Mutating a nanobody against a Clp ATPase C-terminal domain

The target is a bacterial protein containing a Clp ATPase C-terminal domain. The site combines a helical surface with neighbouring beta strands, and our binder is a 124-residue nanobody. The structures here are computed, so every effect on binding is a prediction rather than a measurement.

Target sequence: MLKEQLREIGKIQVSMLAKRLEDKNMDLALSDAALDFLAEVGYDPVYGARPLKRAIQKELETKIAKAILRGEFHNGDTIFVDVELERLSFKKAG

Starting nanobody: QVQLQESGGGLVQAGGSLRLSCATSTHTSEYKYLAWFRQAPGKEREFVAVLFRRADITDYANSVKNRFTISRDNAKNTVYLQMNSLKPEDTAVYYCAAGRRAVFLDDPDDYPNWGQGTQVTVSS

Structure prediction before any mutation:
């Protein structure tokens, strides 16, 4: 599966999450490296892009939800997602 | 809407440097991200760098990491792209773009506002 096809599938799943966060008055922004990371961990040579939705839920959605519950992000915040030390990082950006 | 105007392009030999400028309007327009993209002949626009307006956060395409630096001078309402160690493959029209809700910072479709572009040509 081509890198562009994986990125396109990933964009759909991330956009659904971004829409839910927008309803809570929070913005989501992904770096170039973050989308690549999700595509890599979500690709399987046997199952193709099928694990990508699960990887986005585990690596992105669940971790953001926990960070919000811990009080790291509030209404009006932008959540910047990048890659640090081979894992996703989450920062308040603005 | 933010208005954008690029300048500073030109012809430079490989290994040289250029600094591009993107003048931004001072009025009412709101943006969170200002990015540089480039487009070589016959190719699609390619992400170069992005800067967050209200945070000290930047991101770069791998192809320009450690050679290009994006920065801002708030007093002049100008964003800069310092390009060092230029290579012939850096030849392109360079555009600045502004967005407010760019989920994918490297995707030109997430940026509604664009400048007119400035040509950079790097000769061997």
């Amino acid at each position: 599966m081509l890198k562009e096809q994986l990125r396109e599938i990933g964009k759909i799943q991330v956009s659904m999450l971004a829409k839910r966060l927008e309803d809570k008055n929070m913005d989501l922004a992904l770096s170039d490296a973050a989308l690549d990371f999700l595509a890599e961990v979500g690709y399987d040579p046997v199952y193709g892009a099928r694990p990508l939705k699960r990887a986005i839920q585990k690596e992105l959605e669940t971790k953001i939800a926990k960070a919000i519950l811990r009080g790291e992000f509030h209404n009006g915040d932008t959540i910047f997602v990048d890659v640090e030390l081979e894992r996703l990082s989450f920062k308040k950006a603005g | 809407q933010v208005q954008l105007q690029e300048s500073g392009g030109g012809l430079v030999q490989a290994g040289g440097s250029l600094r591009l400028s993107c003048a931004t309007s001072t009025h009412t327009s709101e943006y969170k991200y200002l990015a540089w993209f480039r487009q070589a002949p016959g190719k699609e626009r390619e992400f170069v760098a992005v800067l967050f307006r209200r945070a000290d956060i930047t991101d770069y395409a791998n192809s320009v990491k450690n050679r290009f630096t994006i920065s801002r001078d708030n007093a002049k309402n100008t964003v800069y792209l310092q390009m060092n160690s230029l290579k012939p493959e850096d030849t392109a029209v360079y555009y600045c773009a502004a967005g407010r809700r760019a989920v994918f910072l490297d995707d030109p479709d997430d940026y509604p506002n664009w400048g007119q572009g400035t040509q950079v040509t790097v000769s061997s």

Numbering runs sequentially along each chain, not by an antibody scheme. Every mutation is in the nanobody and is made on the current lead, which at first is the starting design.

1. Ile57, in CDR2, rests against the target's Phe80 and Ala93. Does I57D impair binding? Yes, predicted binding is impaired, and we drop the variant. It has no reliable docked pose, probably because a carboxylate is costly to bury against these nonpolar strand residues.

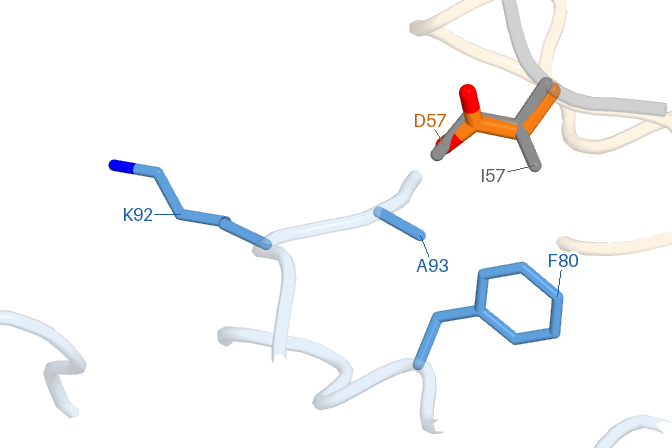
I57D near the target's Phe80, Lys92 and Ala93, with the old side chain gray, the new one orange and target residues blue. In every panel, a dashed line is a polar contact in that particular model; the discussion ignores those that don't recur across predictions.

2. Asp106, in CDR3, forms a salt bridge with the target's Arg7 but also lies against its like-charged Asp32. Could you say whether D106V is favourable? Yes, it is predicted to be, and it becomes the current lead. Valine keeps the contact with Asp32, while the binder's Asp59 loses its hold on the target's Ser31 and Asp32. Relief from repulsion seems to outweigh the lost salt bridge.

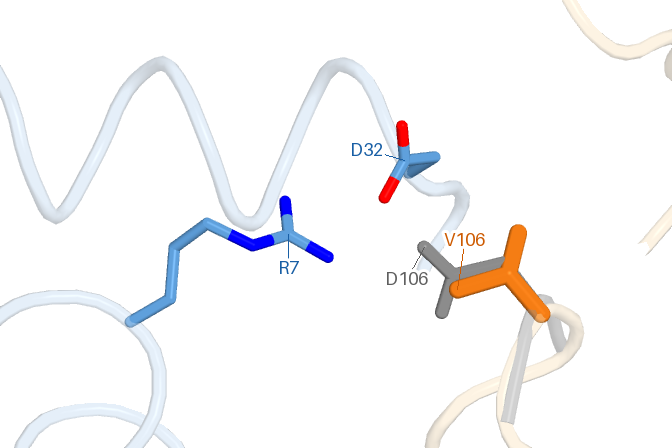
D106V beside the target's Arg7 and Asp32.

3. Lys32, in CDR1, bonds with the target's Asp27 and Thr78, and Phe52, in CDR2, touches its Phe80 and Ala93. In CDR3, Arg101 pairs with the target's Glu22 and Val103 meets its Ala18. Taking K32N, F52M, R101K and V103P together, do we keep, cut or shrug? Cut; modelled binding worsens. Lys101 reaches both target acids, but Asn32 loses both bonds, Met52 loses Ala93 and Pro103 loses Ala18. Those losses may add up, though no single mutation can be blamed.

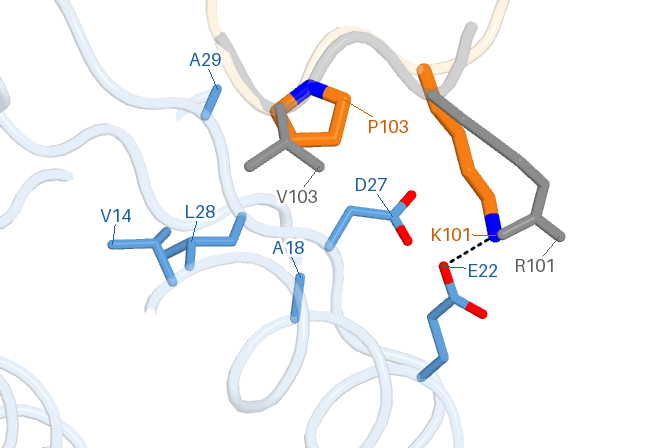
V103P and R101K near the target's Ala18, Glu22 and Asp27.

4. Val103 touches the target's Ala18 and makes a backbone hydrogen bond with its Leu30. What's the verdict on V103K? Indifferent: no real change is predicted, and the current lead stands. Lysine preserves both contacts and adds the target's Ser15. Perhaps the extra reach just offsets the cost of bringing in a charge.

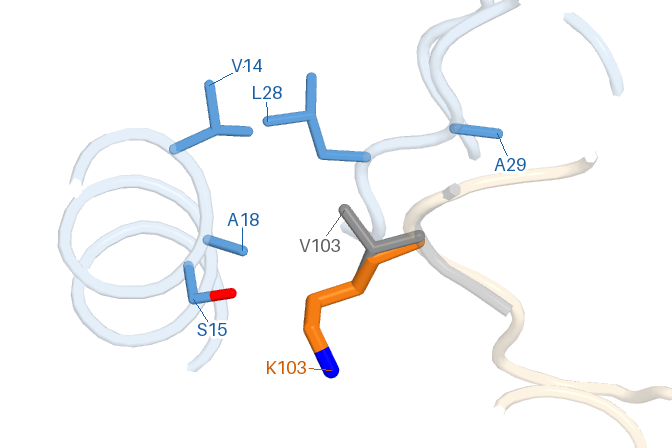
V103K near the target's Val14, Ser15 and Ala18.

5. Leu105, in CDR3, sits against the target's Ala29, Leu30 and Phe80, its backbone bonded to Leu30. Does L105W impair binding? Yes, severely, by prediction, so we discard it. No convincing complex emerges. The indole ring is probably too bulky for a spot where the two backbones come so close.

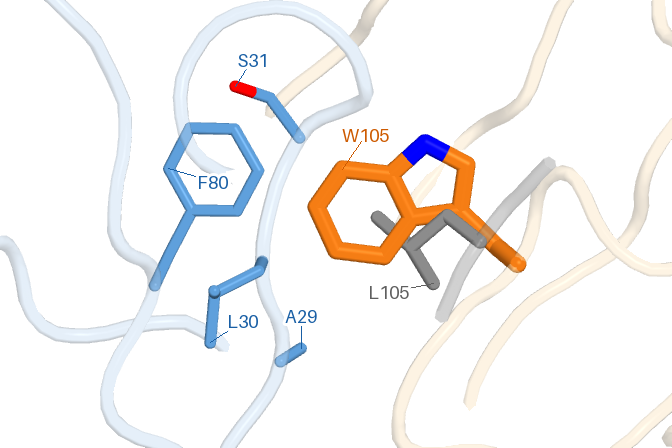
L105W among the target's Ala29, Leu30 and Phe80.

6. Back at Val103, the side chain still meets only the target's Ala18. Is V103L a favourable change? Yes, computed binding improves, and this is now the current lead. Leucine retains the backbone bond and spreads across the target's Val14, Ser15, Ala18 and Leu28. It appears to fill a largely nonpolar recess between helix and strand, without lysine's charge.

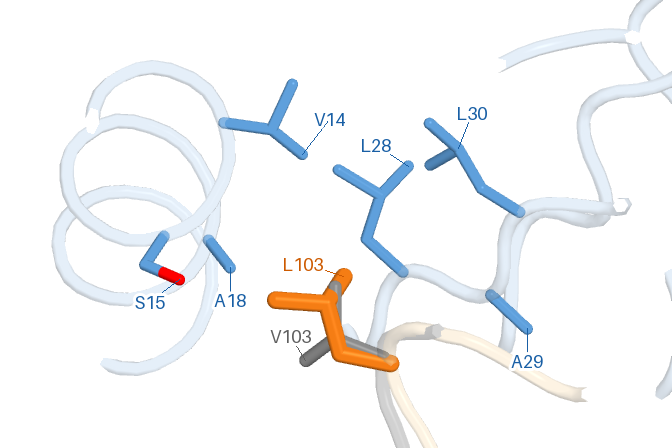
V103L among the target's Val14, Ser15, Ala18 and Leu28.

7. Tyr33, in CDR1, leans on the target's Ala29. What's your call on Y33N: keep, cut or indifferent? Keep; predicted binding improves, and we carry it forward. Yet asparagine makes no lasting contact with the target, so the contacts do not explain the gain.

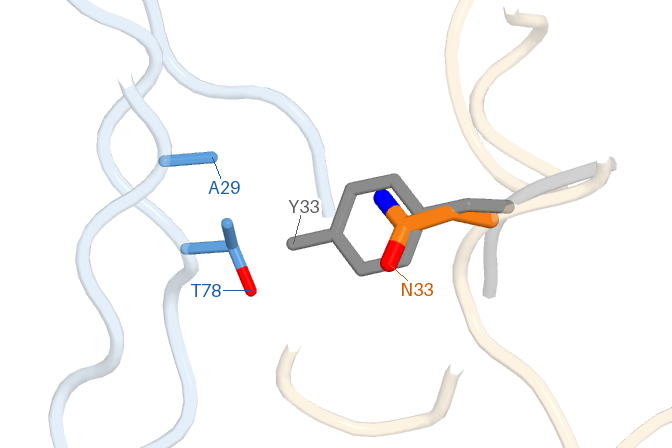
Y33N near the target's Ala29 and Thr78.

8. Phe104, in CDR3, nestles among the target's Lys11, Val14, Leu30 and Leu35. What's the binding verdict on F104W? Unfavourable: the model gives much weaker binding, and phenylalanine stays. Tryptophan touches the same residues, so the contacts alone offer no explanation. The larger ring may simply fit this pocket poorly.

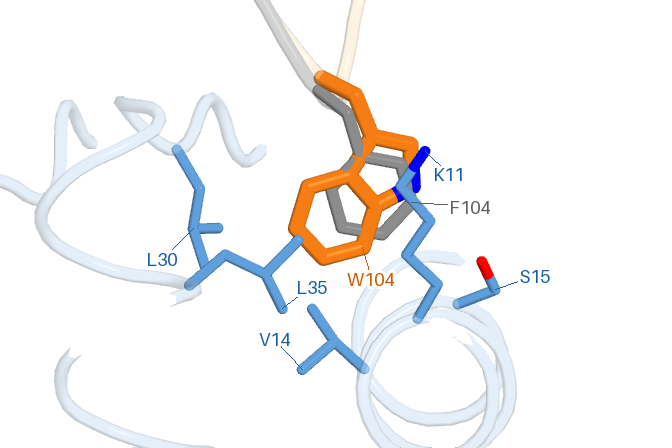
F104W among the target's Lys11, Val14, Leu30 and Leu35.

9. Phe52 now covers the target's Ala29, Phe80 and Ala93, and Ala55, also in CDR2, touches Ala93. Arg101 bridges to the target's Glu22 and Asp27, while Leu105 meets its Ala29, Leu30 and Phe80. Does combining F52I, A55S, R101K and L105V impair binding? Yes, predicted binding falls sharply, and the variant is dropped. Ser55 keeps its contact, but Ile52 loses Ala29, Val105 holds only Leu30, and Lys101 has no stable partner. The lost salt bridges are a plausible cause, though this variant cannot isolate them.

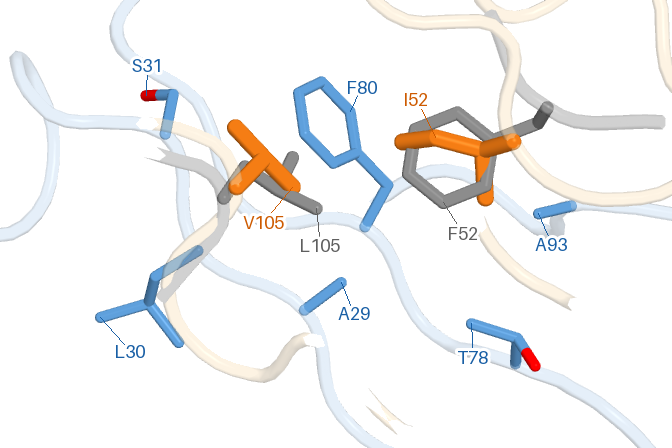
L105V and F52I near the target's Ala29, Leu30, Phe80 and Ala93.

10. Leu105 again has the target's Ala29, Leu30 and Phe80 as partners. Could you say whether L105V alone is favourable? It is neutral in the prediction, so the current lead keeps leucine. Valine gives up Ala29 and Phe80 but retains its packing and backbone bond with Leu30, while CDR1 and CDR2 trade some contacts. A smaller branched residue seems sufficient, and this mutation by itself does not account for the previous variant's fall.

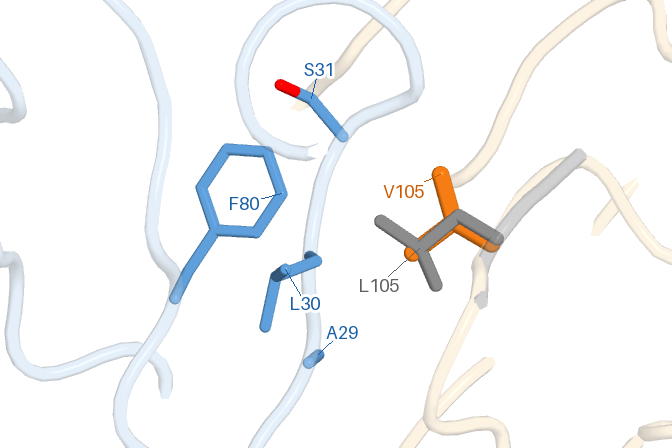
L105V near the target's Ala29, Leu30 and Phe80.

11. Leu103 lies against the target's Val14, Ser15, Ala18 and Leu28. Do we keep L103D, cut it, or call it even? Cut; computed binding is far worse. The model cannot place this binder with any certainty. Lysine's long chain could pack here while holding its charge away, whereas short aspartate would probably bury its charge in the recess.

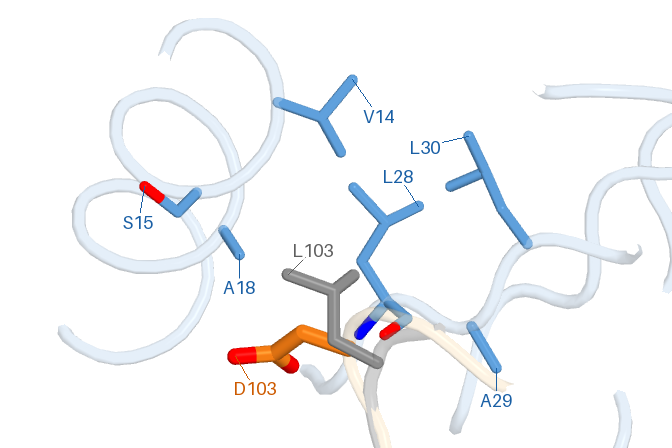
L103D among the target's Val14, Ser15, Ala18 and Leu28.

12. Arg101 makes salt bridges with the target's Glu22 and Asp27. What's the verdict on R101W? Unfavourable: binding is expected to be much weaker, and arginine stays. No dependable pose is found. Tryptophan presumably leaves both acids without a positive partner and crowds them with a rigid ring.

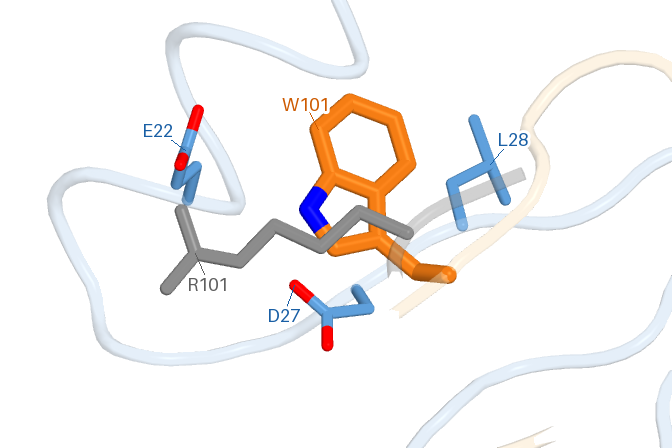
R101W beside the target's Glu22 and Asp27.

13. Asp59, in CDR2, now touches the target's Phe80 and sits near the like charge of its Asp82. Does D59S impair binding? Yes, modelled binding is impaired, and we set the variant aside. Serine only grazes the target's Ser31, Phe80 and Asp82. Removing a like charge is not enough here, perhaps because aspartate's particular fit matters more than the repulsion.

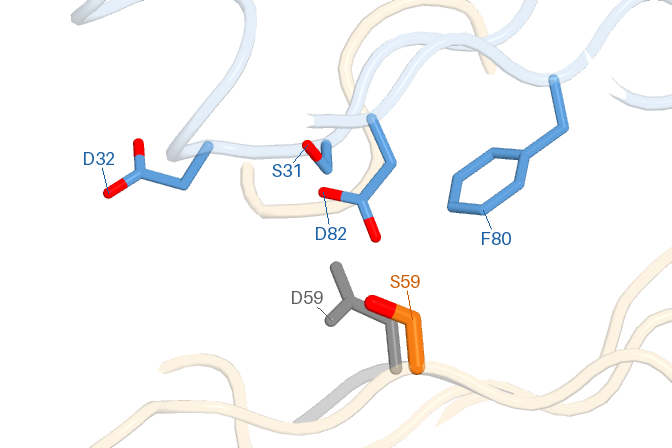
D59S near the target's Ser31, Phe80 and Asp82.

14. Phe52 spans the target's Ala29, Phe80 and Ala93. Would you call F52Y a favourable change? No, it is predicted to be strongly unfavourable, and we leave it behind. The variant yields no trustworthy binding pose. Tyrosine adds only a hydroxyl, but this nonpolar patch may have neither room nor a hydrogen-bond partner for it.

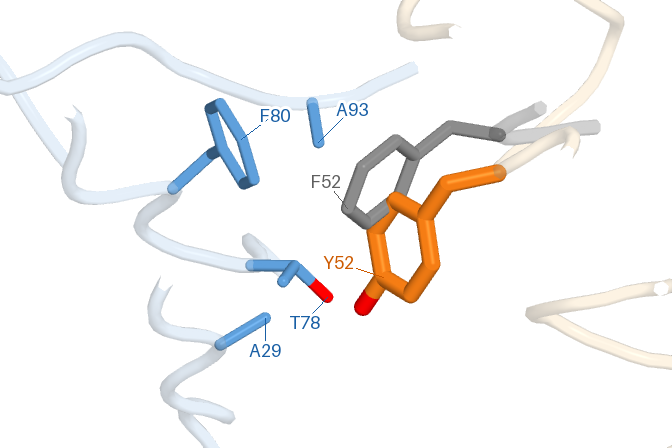
F52Y near the target's Ala29, Phe80 and Ala93.

15. Leu105 still contacts the target's Ala29, Leu30 and Phe80. What's your call on L105M: keep, cut or indifferent? Cut; predicted binding worsens greatly. Methionine touches the target's Leu30, Ser31 and Phe80, but the backbone bond to Leu30 is gone, and the binder's Phe104 loses the target's Leu35. Valine preserved that bond, which suggests that longer side chains push the loop out of position.

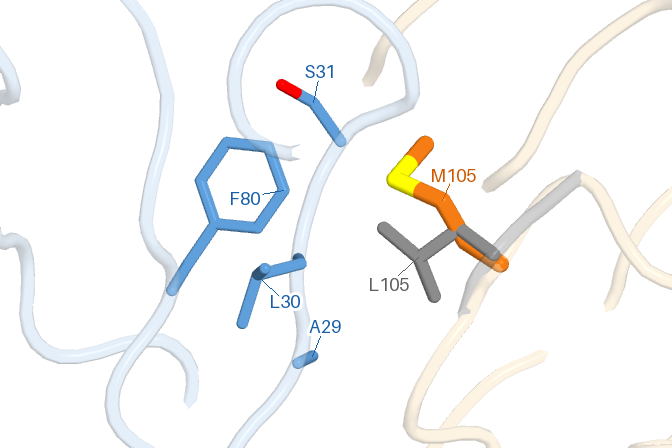
L105M near the target's Leu30, Ser31 and Phe80.

16. Asp59 remains against the target's Phe80 and close to its Asp82. What's the binding verdict on D59F? Unfavourable: computed binding is much weaker, so aspartate stays. Phenylalanine does pack against the target's Ser31 and Phe80, and the contacts leave the loss unexplained. With serine also worse, aspartate may have a shaping role that neither replacement fills.

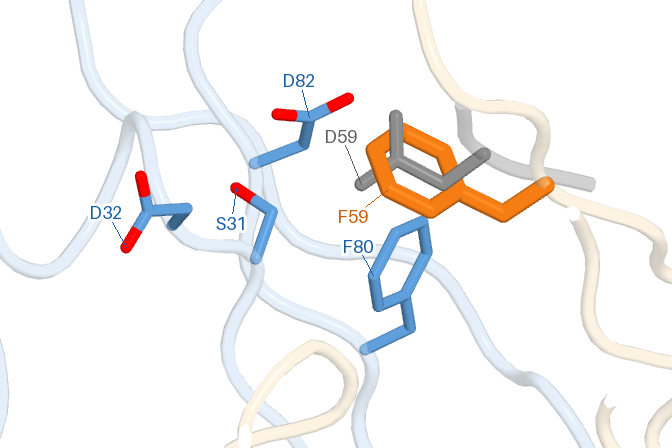
D59F near the target's Ser31, Phe80 and Asp82.

17. Val106 rests on the target's Asp32. Does V106A impair binding? No, it improves predicted binding and gives us a new current lead. Alanine keeps the same contact. With less bulk and still no charge, it probably sits more easily beside that acid.

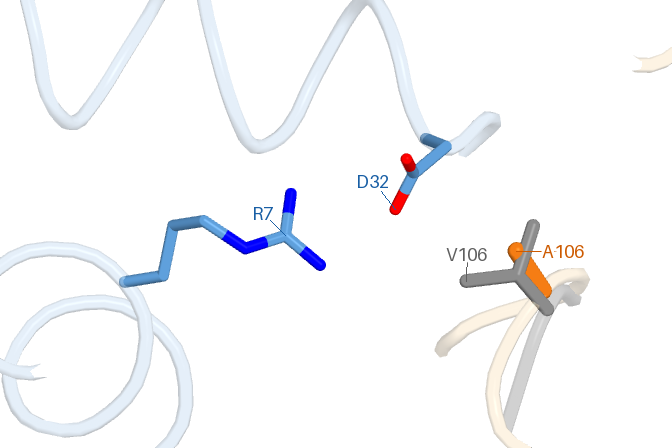
V106A beside the target's Arg7 and Asp32.

18. Asn33 has no persistent partner, and Arg54, in CDR2, just brushes the target's Gly94. Phe52 touches the target's Ala29, Phe80 and Ala93, and Leu105 its Ala29, Leu30 and Phe80. Are N33F, F52I, R54P and L105V favourable together? Yes, the prediction is favourable, and this variant becomes the current lead. Ile52 and Val105 give up Ala29, which Phe33 now covers along with the target's Thr78, and Pro54 settles on its Ala93 and Gly94. The binder's Ala55 gains a backbone bond to Ala93, while Lys32 trades its salt bridge for bonds to the target's Gly76 and Gly94 backbones. A closer fit along the strands is the likely reason, but the credit belongs to the group.

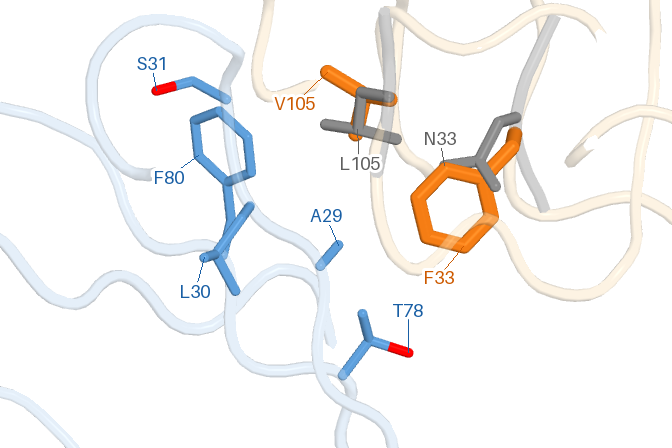
L105V and N33F near the target's Ala29, Leu30, Thr78 and Phe80.

That last variant is the best overall, with a confidently modelled interface and far better predicted binding than the start. Its net mutations are Y33F, F52I, R54P, V103L, L105V and D106A.

Final nanobody: QVQLQESGGGLVQAGGSLRLSCATSTHTSEYKFLAWFRQAPGKEREFVAVLIRPADITDYANSVKNRFTISRDNAKNTVYLQMNSLKPEDTAVYYCAAGRRALFVADPDDYPNWGQGTQVTVSS

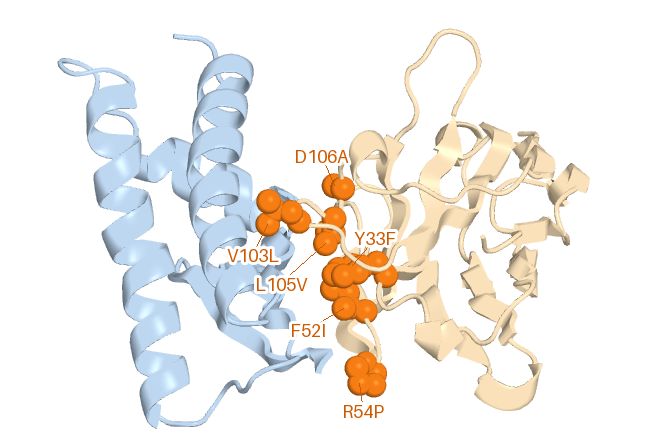
The whole final complex, with the target pale blue, the binder pale orange and side chains that differ from the start as orange spheres.

So what does this target want? The predictions favour a CDR3 bonded backbone to backbone with the target's Leu30 through binder positions 103 and 105. They favour leucine at 103 to fill the recess beside the helix, phenylalanine at 104, and leucine or valine at 105. Around this core, they prefer Arg101 facing the target's Glu22 and Asp27, and a small, uncharged residue at 106 beside its Asp32. The binder's Asp107 pairs with the target's Lys11 in both the starting and final models, though it is never varied.

On the strand face, the predictions favour nonpolar side chains at binder positions 52 and 57, over the target's Phe80 and Ala93, with Phe33 and Pro54 supported only as part of a combination. They also favour keeping Asp59 despite its acidic neighbour. The things to avoid, by these models, are aspartate at 57, 103 or 106, tryptophan at 101, 104 or 105, methionine at 105, tyrosine at 52, and serine or phenylalanine at 59.